User: The target is a bacterial bifunctional nuclease family protein: MPEEYEDPEGNEDLDQPPPFFPKEEGLGLDEPKETTLLEVRVEGVFEDVSNGPTSRFVIVSDEIGRKVPIAIGGFESRAILEAMEGVRPDRPMTHDLVRNIMERLGASLERVAIDDLWNTVYYAKLVLSSDSLDEEILIDARPSDAIALALRFNAPIYMSDAILEQGIEEE

The starting binder is a nanobody: QVQLVESGGGLVRTGGSLRLSCAASGSLSLFRLFKWYRQAPGLQREWIATILTPDYKKYASSVEGRFTGSRENEETVYLYLNNLEPEDTAVYYCEVINILTKERYWGQGTQVTVSS

Predicted complex (target, then binder):
């Protein structure tokens, strides 16, 4: 029941993926021609801790130096930083649990892909494999969670060229 | 150097409206996070809005529903102040932050005075 989920001030929460995520993967007719995916690396996290709520962004870049910030929440920011620094907290984080569950089920994260759904509202797909299935499994995810998992699996992260062209390298 | 100029303040009656403007110029990179603050006499500066993109905006609970921010281009943000009350009387400040370089800039502020 999404009634309790409806925020009184409207739809300013960009962390939530749109409800109509799945479909085109089953067809694949125009997939290779519409989107060019380029590998990106996580540069780090920017946090603005000044007076007011903290704003957090993960910064990714491609091999020619184009950089894109992705807005993220506090839990995802911690998960990303811990994976980058190799820090293991005493309690398992959600993303560590997800990795453990996947490994126990014989699944692996092959890659993640980030694309633009609606003008600066990004979404991600996790591409999983399993020894028990012939086909790759696609799971919709927030970009922040996809990045956190990709770092834990050492899986490549891809981003559409369309997003990267909006991002401009510094100086 | 980055130059920030707030404008649009003034004297307005209770229930009135104003549009504040924050114009940032200079050699900033593309990713500018804009924030609005206000400071009433004798009080601490209060955060009121954060604006990055047309779809990334956050507001303090004290102004949510009455104030609306918009970003019309990479250099200019507006803050629309509606249904103003005397308690909204303050100097309003804009801050711009370059997310990539972490540099921060402030304007000199614009006075908003709401009369009874």
């Amino acid at each position: 029941m999404p009634e309790e989920y409806e925020d009184p001030e409207g739809n300013e929460d960009l962390d939530q993926p749109p409800p109509f995520f799945p479909k085109e993967e089953g067809l694949g007719l125009d997939e290779p021609k519409e989107t060019t995916l380029l590998e990106v690396r996580v540069e780090g996290v920017f946090e603005d801790v000044s007076n007011g709520p903290t704003s957090r962004f993960v910064i990714v870049s491609d091999e020619i130096g184009r950089k894109v910030p992705i807005a993220i929440g506090g839990f995802e920011s911690r998960a990303i930083l811990e994976a980058m620094e190799g820090v293991r907290p005493d309690r398992p984080m959600t993303h560590d649990l997800v990795r453990n569950i996947m490994e126990r089920l014989g699944a692996s994260l092959e890659r993640v892909a980030i694309d633009d759904l609606w003008n600066t509202v990004y979404y991600a797909k996790l591409v999983l494999s399993s020894d028990s299935l012939d086909e790759e499994i696609l799971i919709d995810a927030r970009p922040s969670d996809a990045i956190a998992l990709a770092l834990r699996f050492n899986a490549p992260i891809y981003m559409s060229d369309a997003i990267l062209e909006q991002g401009i390298e510094e100086e | 150097q980055v130059q920030l100029v707030e404008s649009g303040g003034g004297l307005v009656r209770t229930g009135g409206s104003l549009r504040l403007s924050c114009a940032a110029s200079g050699s900033l990179s593309l990713f500018r996070l804009f924030k609005w603050y206000r400071q009433a006499p004798g009080l601490q500066r209060e955060w009121i809005a954060t604006i990055l993109t047309p779809d990334y905006k956050k507001y303090a609970s004290s102004v949510e529903g009455r104030f609306t921010g918009s970003r019309e281009n990479e250099e200019t943000v507006y803050l629309y102040l509606n249904n103003l009350e005397p308690e909204d009387t303050a100097v309003y400040y804009c801050e711009v932050i370059n997310i990539l370089t972490k540099e921060r800039y402030w304007g000199q502020g614009t006075q908003v005075t709401v009369s009874s």

Where do they meet?

Reply: Every structure and binding outcome here is computed rather than measured. Numbering runs sequentially along each chain, not by an antibody scheme.

Binder L33, L52, Y56, I97, I99 and L100 cover a largely hydrophobic strand surface that includes target F46, F57, I59 and A71. Binder K35 and R104 form salt bridges with target D48, while framework Y37 and W47 rest against the target loop around N51. Each trial alters the best design so far, called the template.

User: Do L33N and Y56L leave the target bound more firmly than the starting design does?

Reply: No, far less firmly, by prediction. L33 in CDR1 and Y56 in CDR2 both lie against target F57, and the tyrosine also meets target A71. The variant cannot be placed reliably, so lost hydrophobic cover is only a plausible cause.

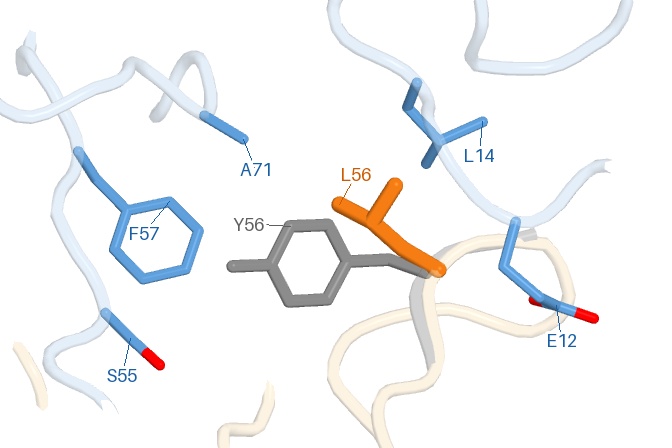
Y56L, with the variant overlaid on the earlier pose, shows the old side chain in gray, the new in orange and target residues including F57 and A71 in blue. Dashes in these pictures mark polar contacts in a single prediction; the text counts only contacts that most of the models share.

User: Rate Y56K with I99S: helps, hurts, or neutral?

Reply: Hurts predicted binding badly. Y56 touches target F57 and A71, and I99 in CDR3 touches target F46 and I59. No dependable pose emerges for the variant, but polar replacements probably suit these nonpolar partners poorly.

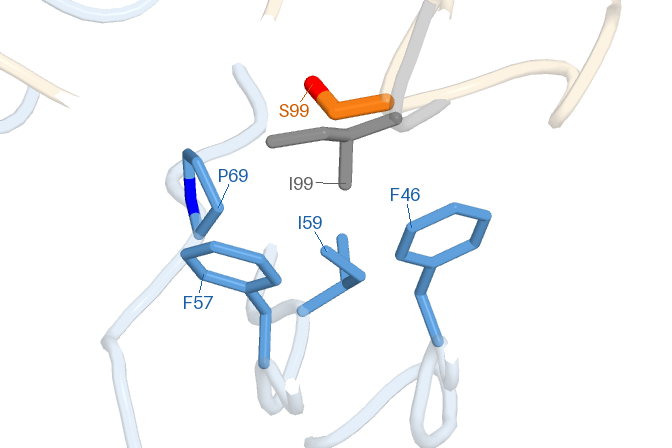
I99S is overlaid on the earlier pose beside target F46, F57, I59 and P69.

User: Is binding worse or better with L30S and L52I?

Reply: Better, as modelled, and this becomes the template. Both positions keep their partners: target I168 for CDR1 residue 30, target F57 for CDR2 residue 52. The binder shifts, bringing L33 against target S55 and K58 against target P53, while I97 leaves target F46. The new seating may explain the gain, though neither change is tested alone.

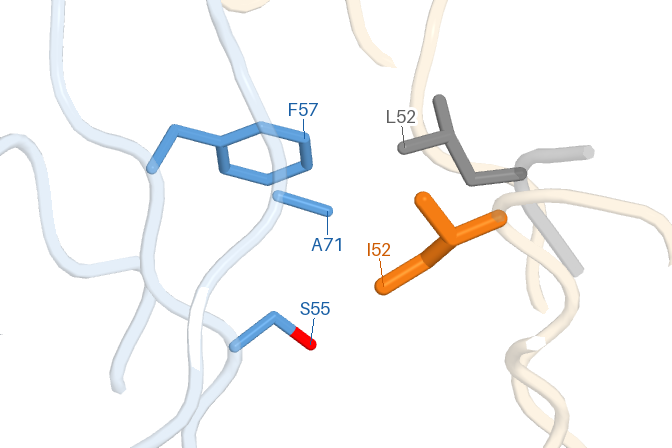
L52I appears near target S55, F57 and A71, with the old binder overlaid on the new pose.

User: After L33I and K102E, does the nanobody bind more or less avidly?

Reply: Much less avidly, the prediction suggests. L33 reaches target D48, S55 and F57, whereas isoleucine keeps only the last, perhaps because it branches nearer the backbone. CDR3 residue 102 still meets target F46. The pose moves, and Y56 loses target A71 as F31 gains target P69 and G167.

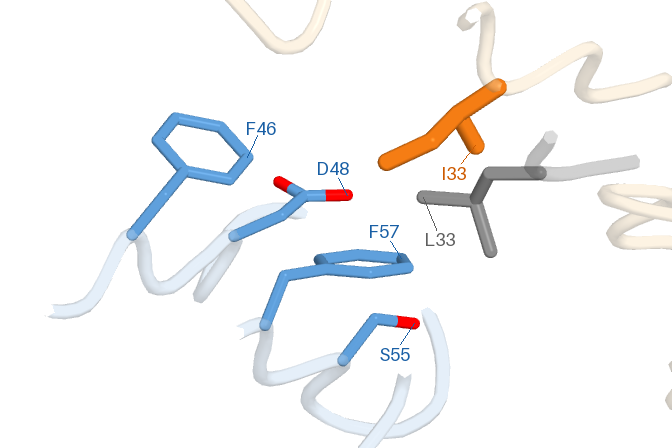
L33I is shown with target F46, D48, S55 and F57.

User: Consider Y56H with K57D. Does that raise, lower, or preserve binding?

Reply: It raises predicted binding, and both CDR2 changes join the template. Y56 touches only target A71, while histidine adds target I72, and a shift brings binder T53 onto target T120. The smaller ring may fit this edge better. Binder residue 57 has no lasting contact either way, although its reversed charge could contribute.

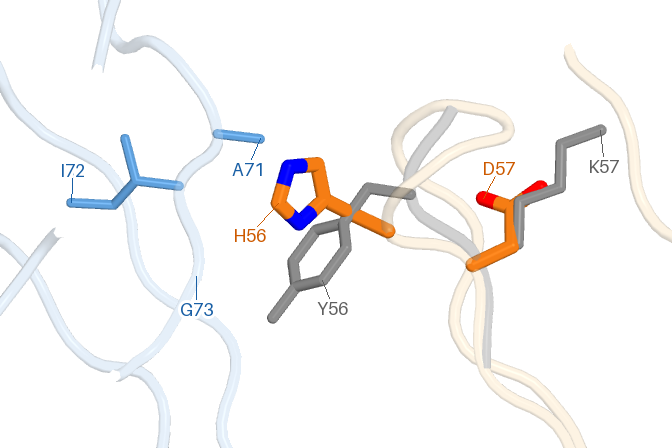
Y56H and K57D appear with target A71, I72 and G73, the old binder overlaid on the new pose.

User: I'm curious whether I52H and I97V hold the target more firmly than the template does.

Reply: No, less firmly in the model. Histidine still meets target F57, but may cover it less well than the more hydrophobic isoleucine. In CDR3, I97 has no stable partner, and valine only grazes target F46 and D48.

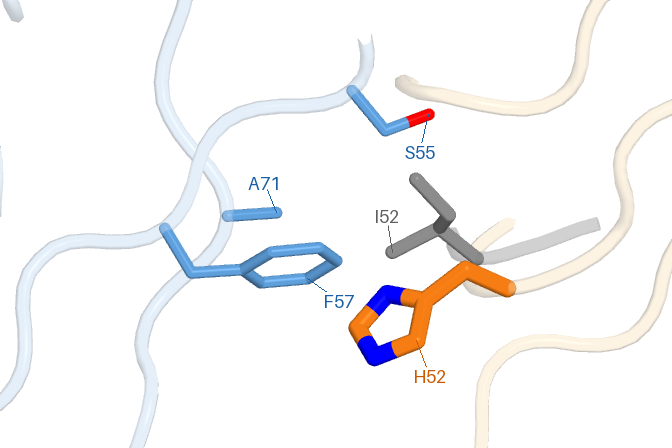
I52H is shown beside target S55, F57 and A71.

User: Do K35L and R104Y help, hurt, or make no difference?

Reply: They hurt severely, by prediction. K35 in CDR1 and R104 in CDR3 both pair with target D48. The lysine also hydrogen-bonds to the backbone of target S50 and N51, and the arginine to target S50. The variant has no trustworthy pose, plausibly because neutral side chains cannot replace those salt bridges.

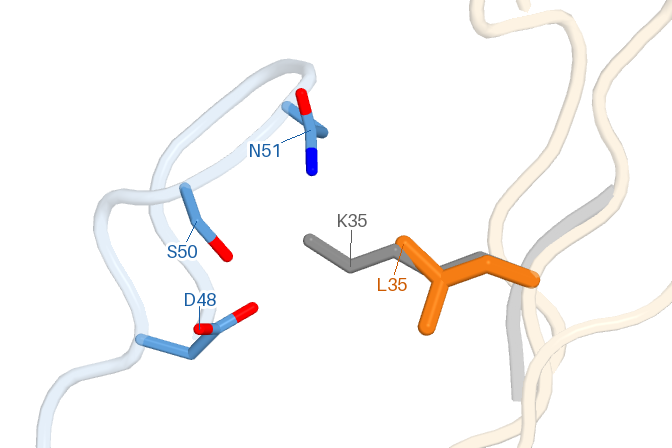
K35L is overlaid on the earlier pose near target D48, S50 and N51.

User: Is binding worse or better with R32L and H56D?

Reply: Worse, as computed. R32 in CDR1 lies against target F57 and P69, while the shorter leucine finds no steady partner. Aspartate trades the histidine's packing on target A71 and I72 for a faint touch on the alanine, and binder T53 loses target T120. Either change could be responsible.

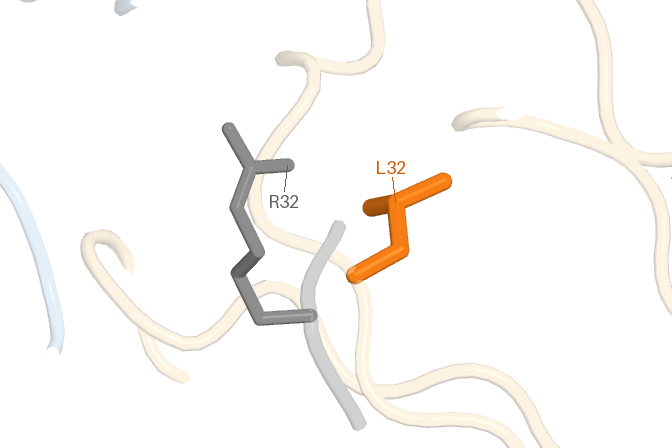
R32L is shown with the old binder overlaid on the new pose and no target residue near enough to draw.

User: After I52L and T53N, is the target bound more or less avidly?

Reply: Apparently neither; predicted binding is about the same, so the template stays. In CDR2, leucine keeps target F57 and adds A71, while asparagine keeps target T120 and adds V121. Binder F31 also gains target Q166. Extra contacts need not bring an advantage.

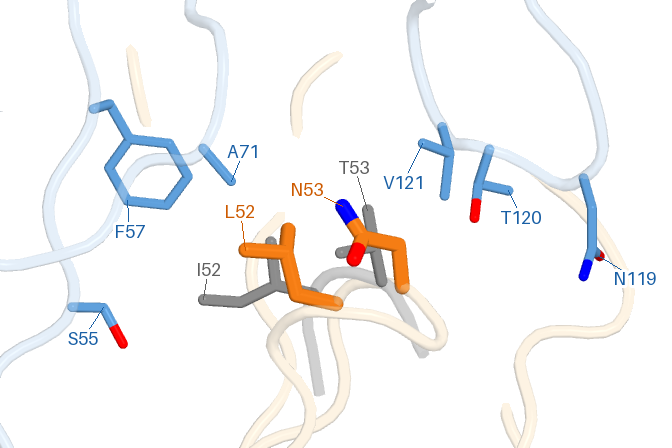
I52L and T53N appear with target F57, A71, T120 and V121.

User: Consider K35L with I97R. Is binding raised, lowered, or preserved?

Reply: Lowered sharply, in the prediction. Leucine loses the lysine's bonds to target D48, S50 and N51. Previously uninvolved, binder residue 97 now bonds to target D48 and S50, but R104 loses those same partners and Y37 leaves target N51. The new arginine seems to displace an existing interaction without making up for the lysine, and a new bond from H56 to the backbone of target A71 does not rescue it.

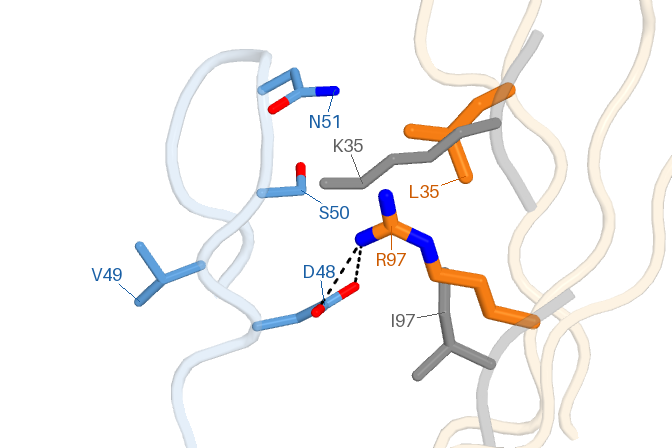
K35L and I97R are shown around target D48, S50 and N51.

User: Do T50S and L100E give a firmer hold than the template?

Reply: No, a weaker one is expected. Binder residue 50 in CDR2 just brushes target S55 either way. L100 in CDR3 nestles against target I59, K67 and E169, whereas glutamate only skims target K67 and I168 in a shifted pose. Nonpolar packing seems more useful here than an acid near the target's lysine.

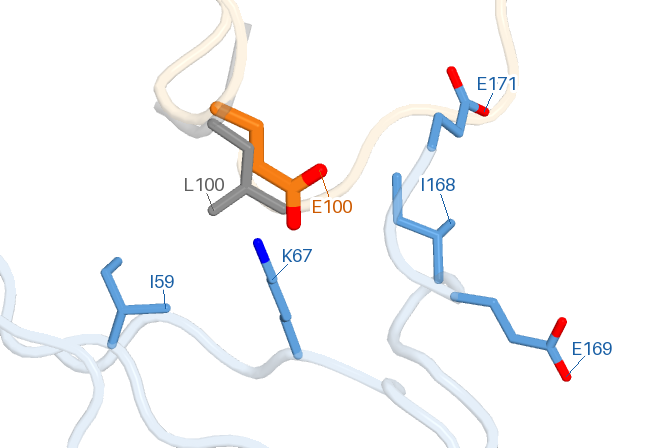
L100E appears among target I59, K67, I168 and E169.

User: Rate F31Y with I97H: helpful, harmful, or neutral?

Reply: Harmful to modelled binding. Neither original residue has a consistent contact in the template. The CDR1 tyrosine gains target V68 and P69, the new histidine grazes target D48, and H56 bonds to the backbone of target A71. These contacts do not explain the decline.

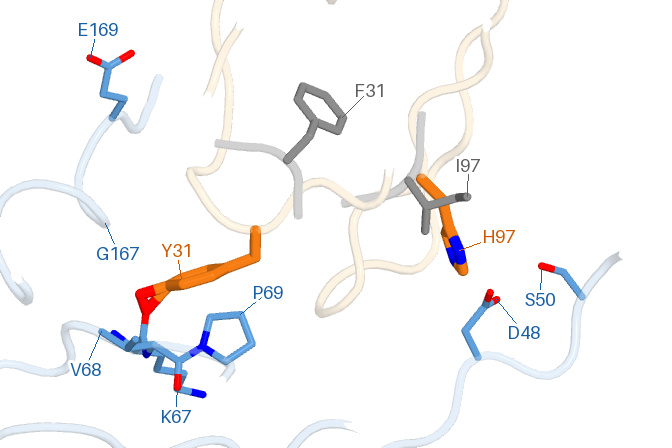
F31Y and I97H are shown with target D48, V68 and P69.

User: Is binding worse or better with P54Y and I99G?

Reply: Far worse, by prediction. P54 in CDR2 lightly touches target N119, T120 and V121; tyrosine reaches target Y122 and bonds to the backbone of target Q166. Glycine gives up I99's packing on target F46, F57 and P69, leaving just a trace at the first. As the binder moves, it also loses contacts with target T120 and I72. Lost hydrophobic bulk and looser loops are both possible causes.

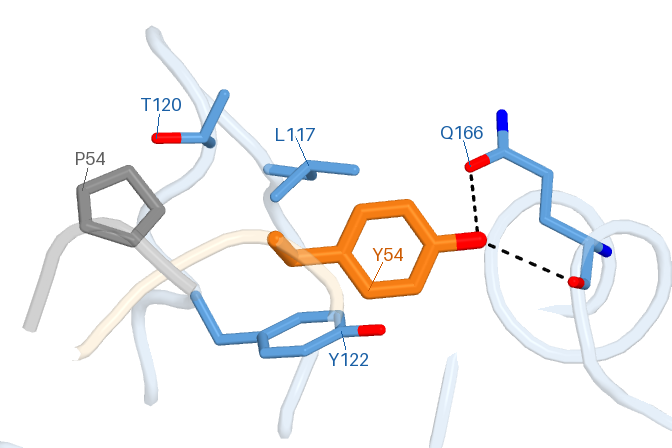
P54Y appears near target T120, Y122 and Q166, with the old binder overlaid on the new pose.

User: After I52K and T53L, does it bind more or less avidly?

Reply: Far less avidly, it seems from the model. Lysine stays against target F57, putting a charge where isoleucine offers a nonpolar surface, which may be costly. Binder residue 53 switches from target T120 to A71, and H56 loses target I72.

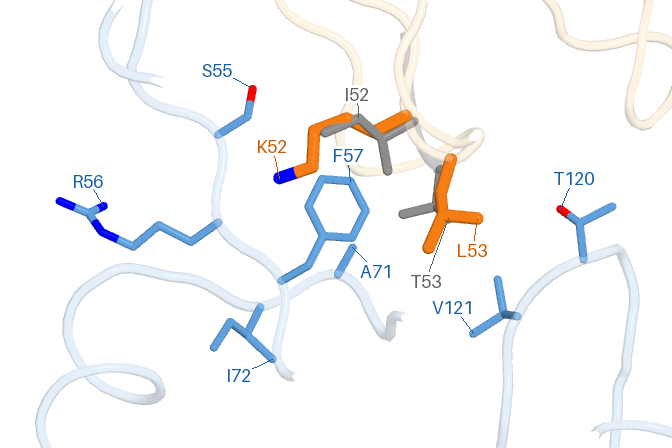
I52K and T53L are shown with target F57, A71, I72 and T120.

User: Consider I52K with L100F. Does this raise, lower, or preserve binding?

Reply: It greatly lowers predicted binding. Lysine keeps target F57 and adds a hydrogen bond to target S55. Phenylalanine retains target I59 and K67 but exchanges target E169 for I168, and the pose shifts. Two large losses sharing I52K cast suspicion on the lysine, although neither trial isolates it.

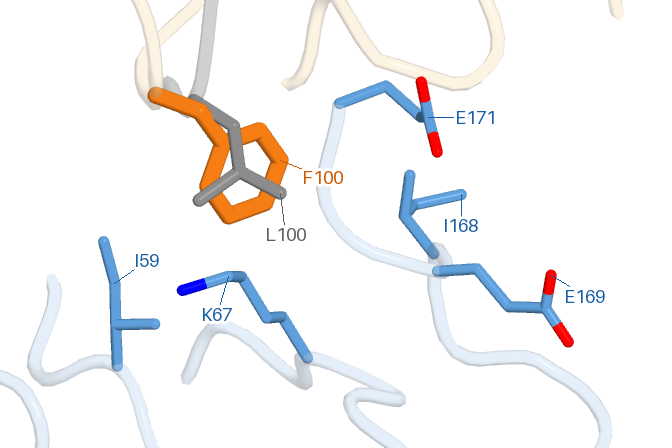
L100F appears beside target I59, K67, I168 and E169.

User: Would T53D and T101Y leave the target more firmly bound?

Reply: Yes, more firmly by prediction, and both enter the template. Aspartate keeps target T120 and adds V121, which binder P54 now also rests on. In CDR3, T101 only brushes target E170 and E171, while tyrosine settles against the latter. Closer packing at either spot could account for the gain.

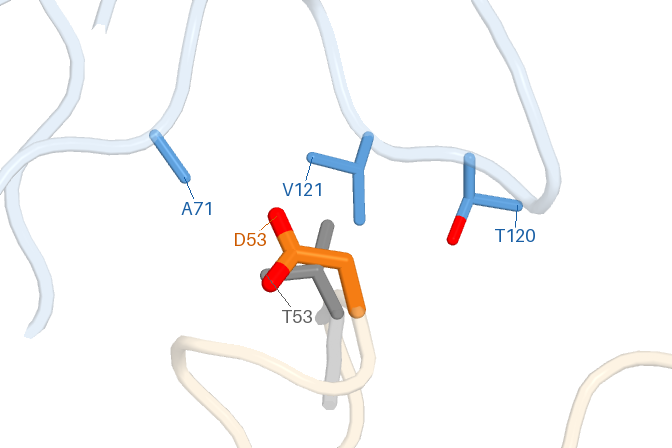
T53D is shown with target A71, T120 and V121.

User: Rate S29L with S30R: helps, hurts, or neutral?

Reply: About neutral, as computed, so neither CDR1 change is kept. Binder residue 29 has no steady contact either way. S30 grazes target I168, whereas arginine lies against it and target Q166, bonding to the latter's backbone. Binder R71 also meets target T120. The contacts leave the lack of benefit unexplained.

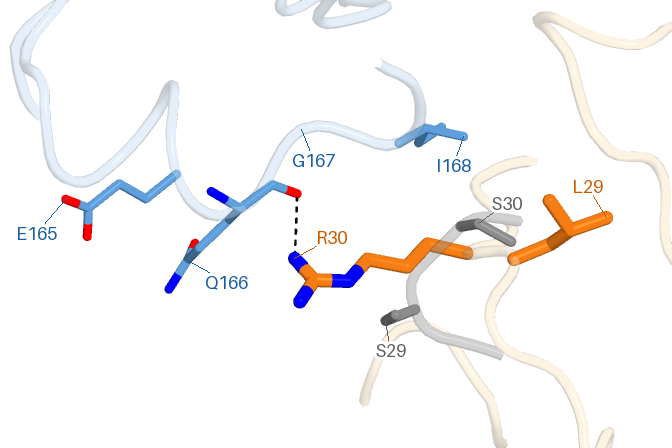
S30R and S29L appear with target E165, Q166, G167 and I168.

User: Which design is best overall, and what does this target want?

Reply: The best carries L30S, L52I, T53D, Y56H, K57D and T101Y. It is predicted to bind far better than the start, with a confidently modelled interface.

Its sequence is: QVQLVESGGGLVRTGGSLRLSCAASGSLSSFRLFKWYRQAPGLQREWIATIIDPDHDKYASSVEGRFTGSRENEETVYLYLNNLEPEDTAVYYCEVINILYKERYWGQGTQVTVSS

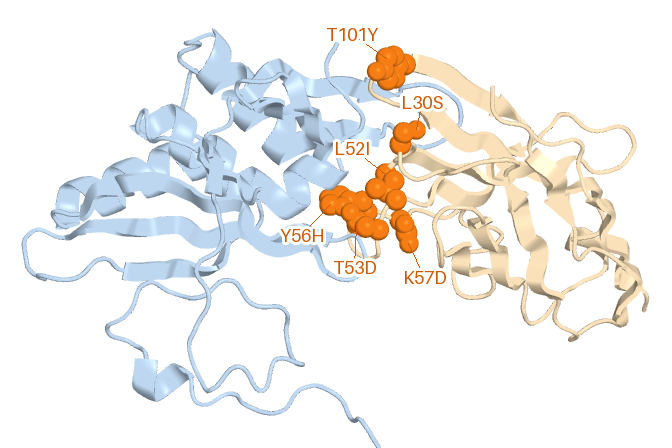
The final complex shows the target in pale blue and the binder in pale orange, with side chains that differ from the start as orange spheres.

The predictions favor positive side chains at binder 35 and 104, pairing with target D48 and hydrogen-bonding to the adjoining loop. Framework Y37 and W47 also hold that loop, though neither is varied. Hydrophobic side chains suit the strand surface: binder L33 and isoleucine or leucine at 52 on target F57, I99 on target F46 and F57, and L100 on target I59 and K67. Binder R32 adds a long side chain across target F57 and P69.

Around the edges, the favored design has histidine at 56 by target A71 and I72, a small polar residue at 53 by target T120 and V121, and tyrosine at 101 by target E171.

Because the changes come in pairs, these individual preferences are inferences. The predictions argue against removing the partners of target D48, putting lysine or histidine at binder 52, replacing L33 with asparagine or isoleucine, shrinking I99, or making L100 acidic. Adding contacts does not by itself improve predicted binding.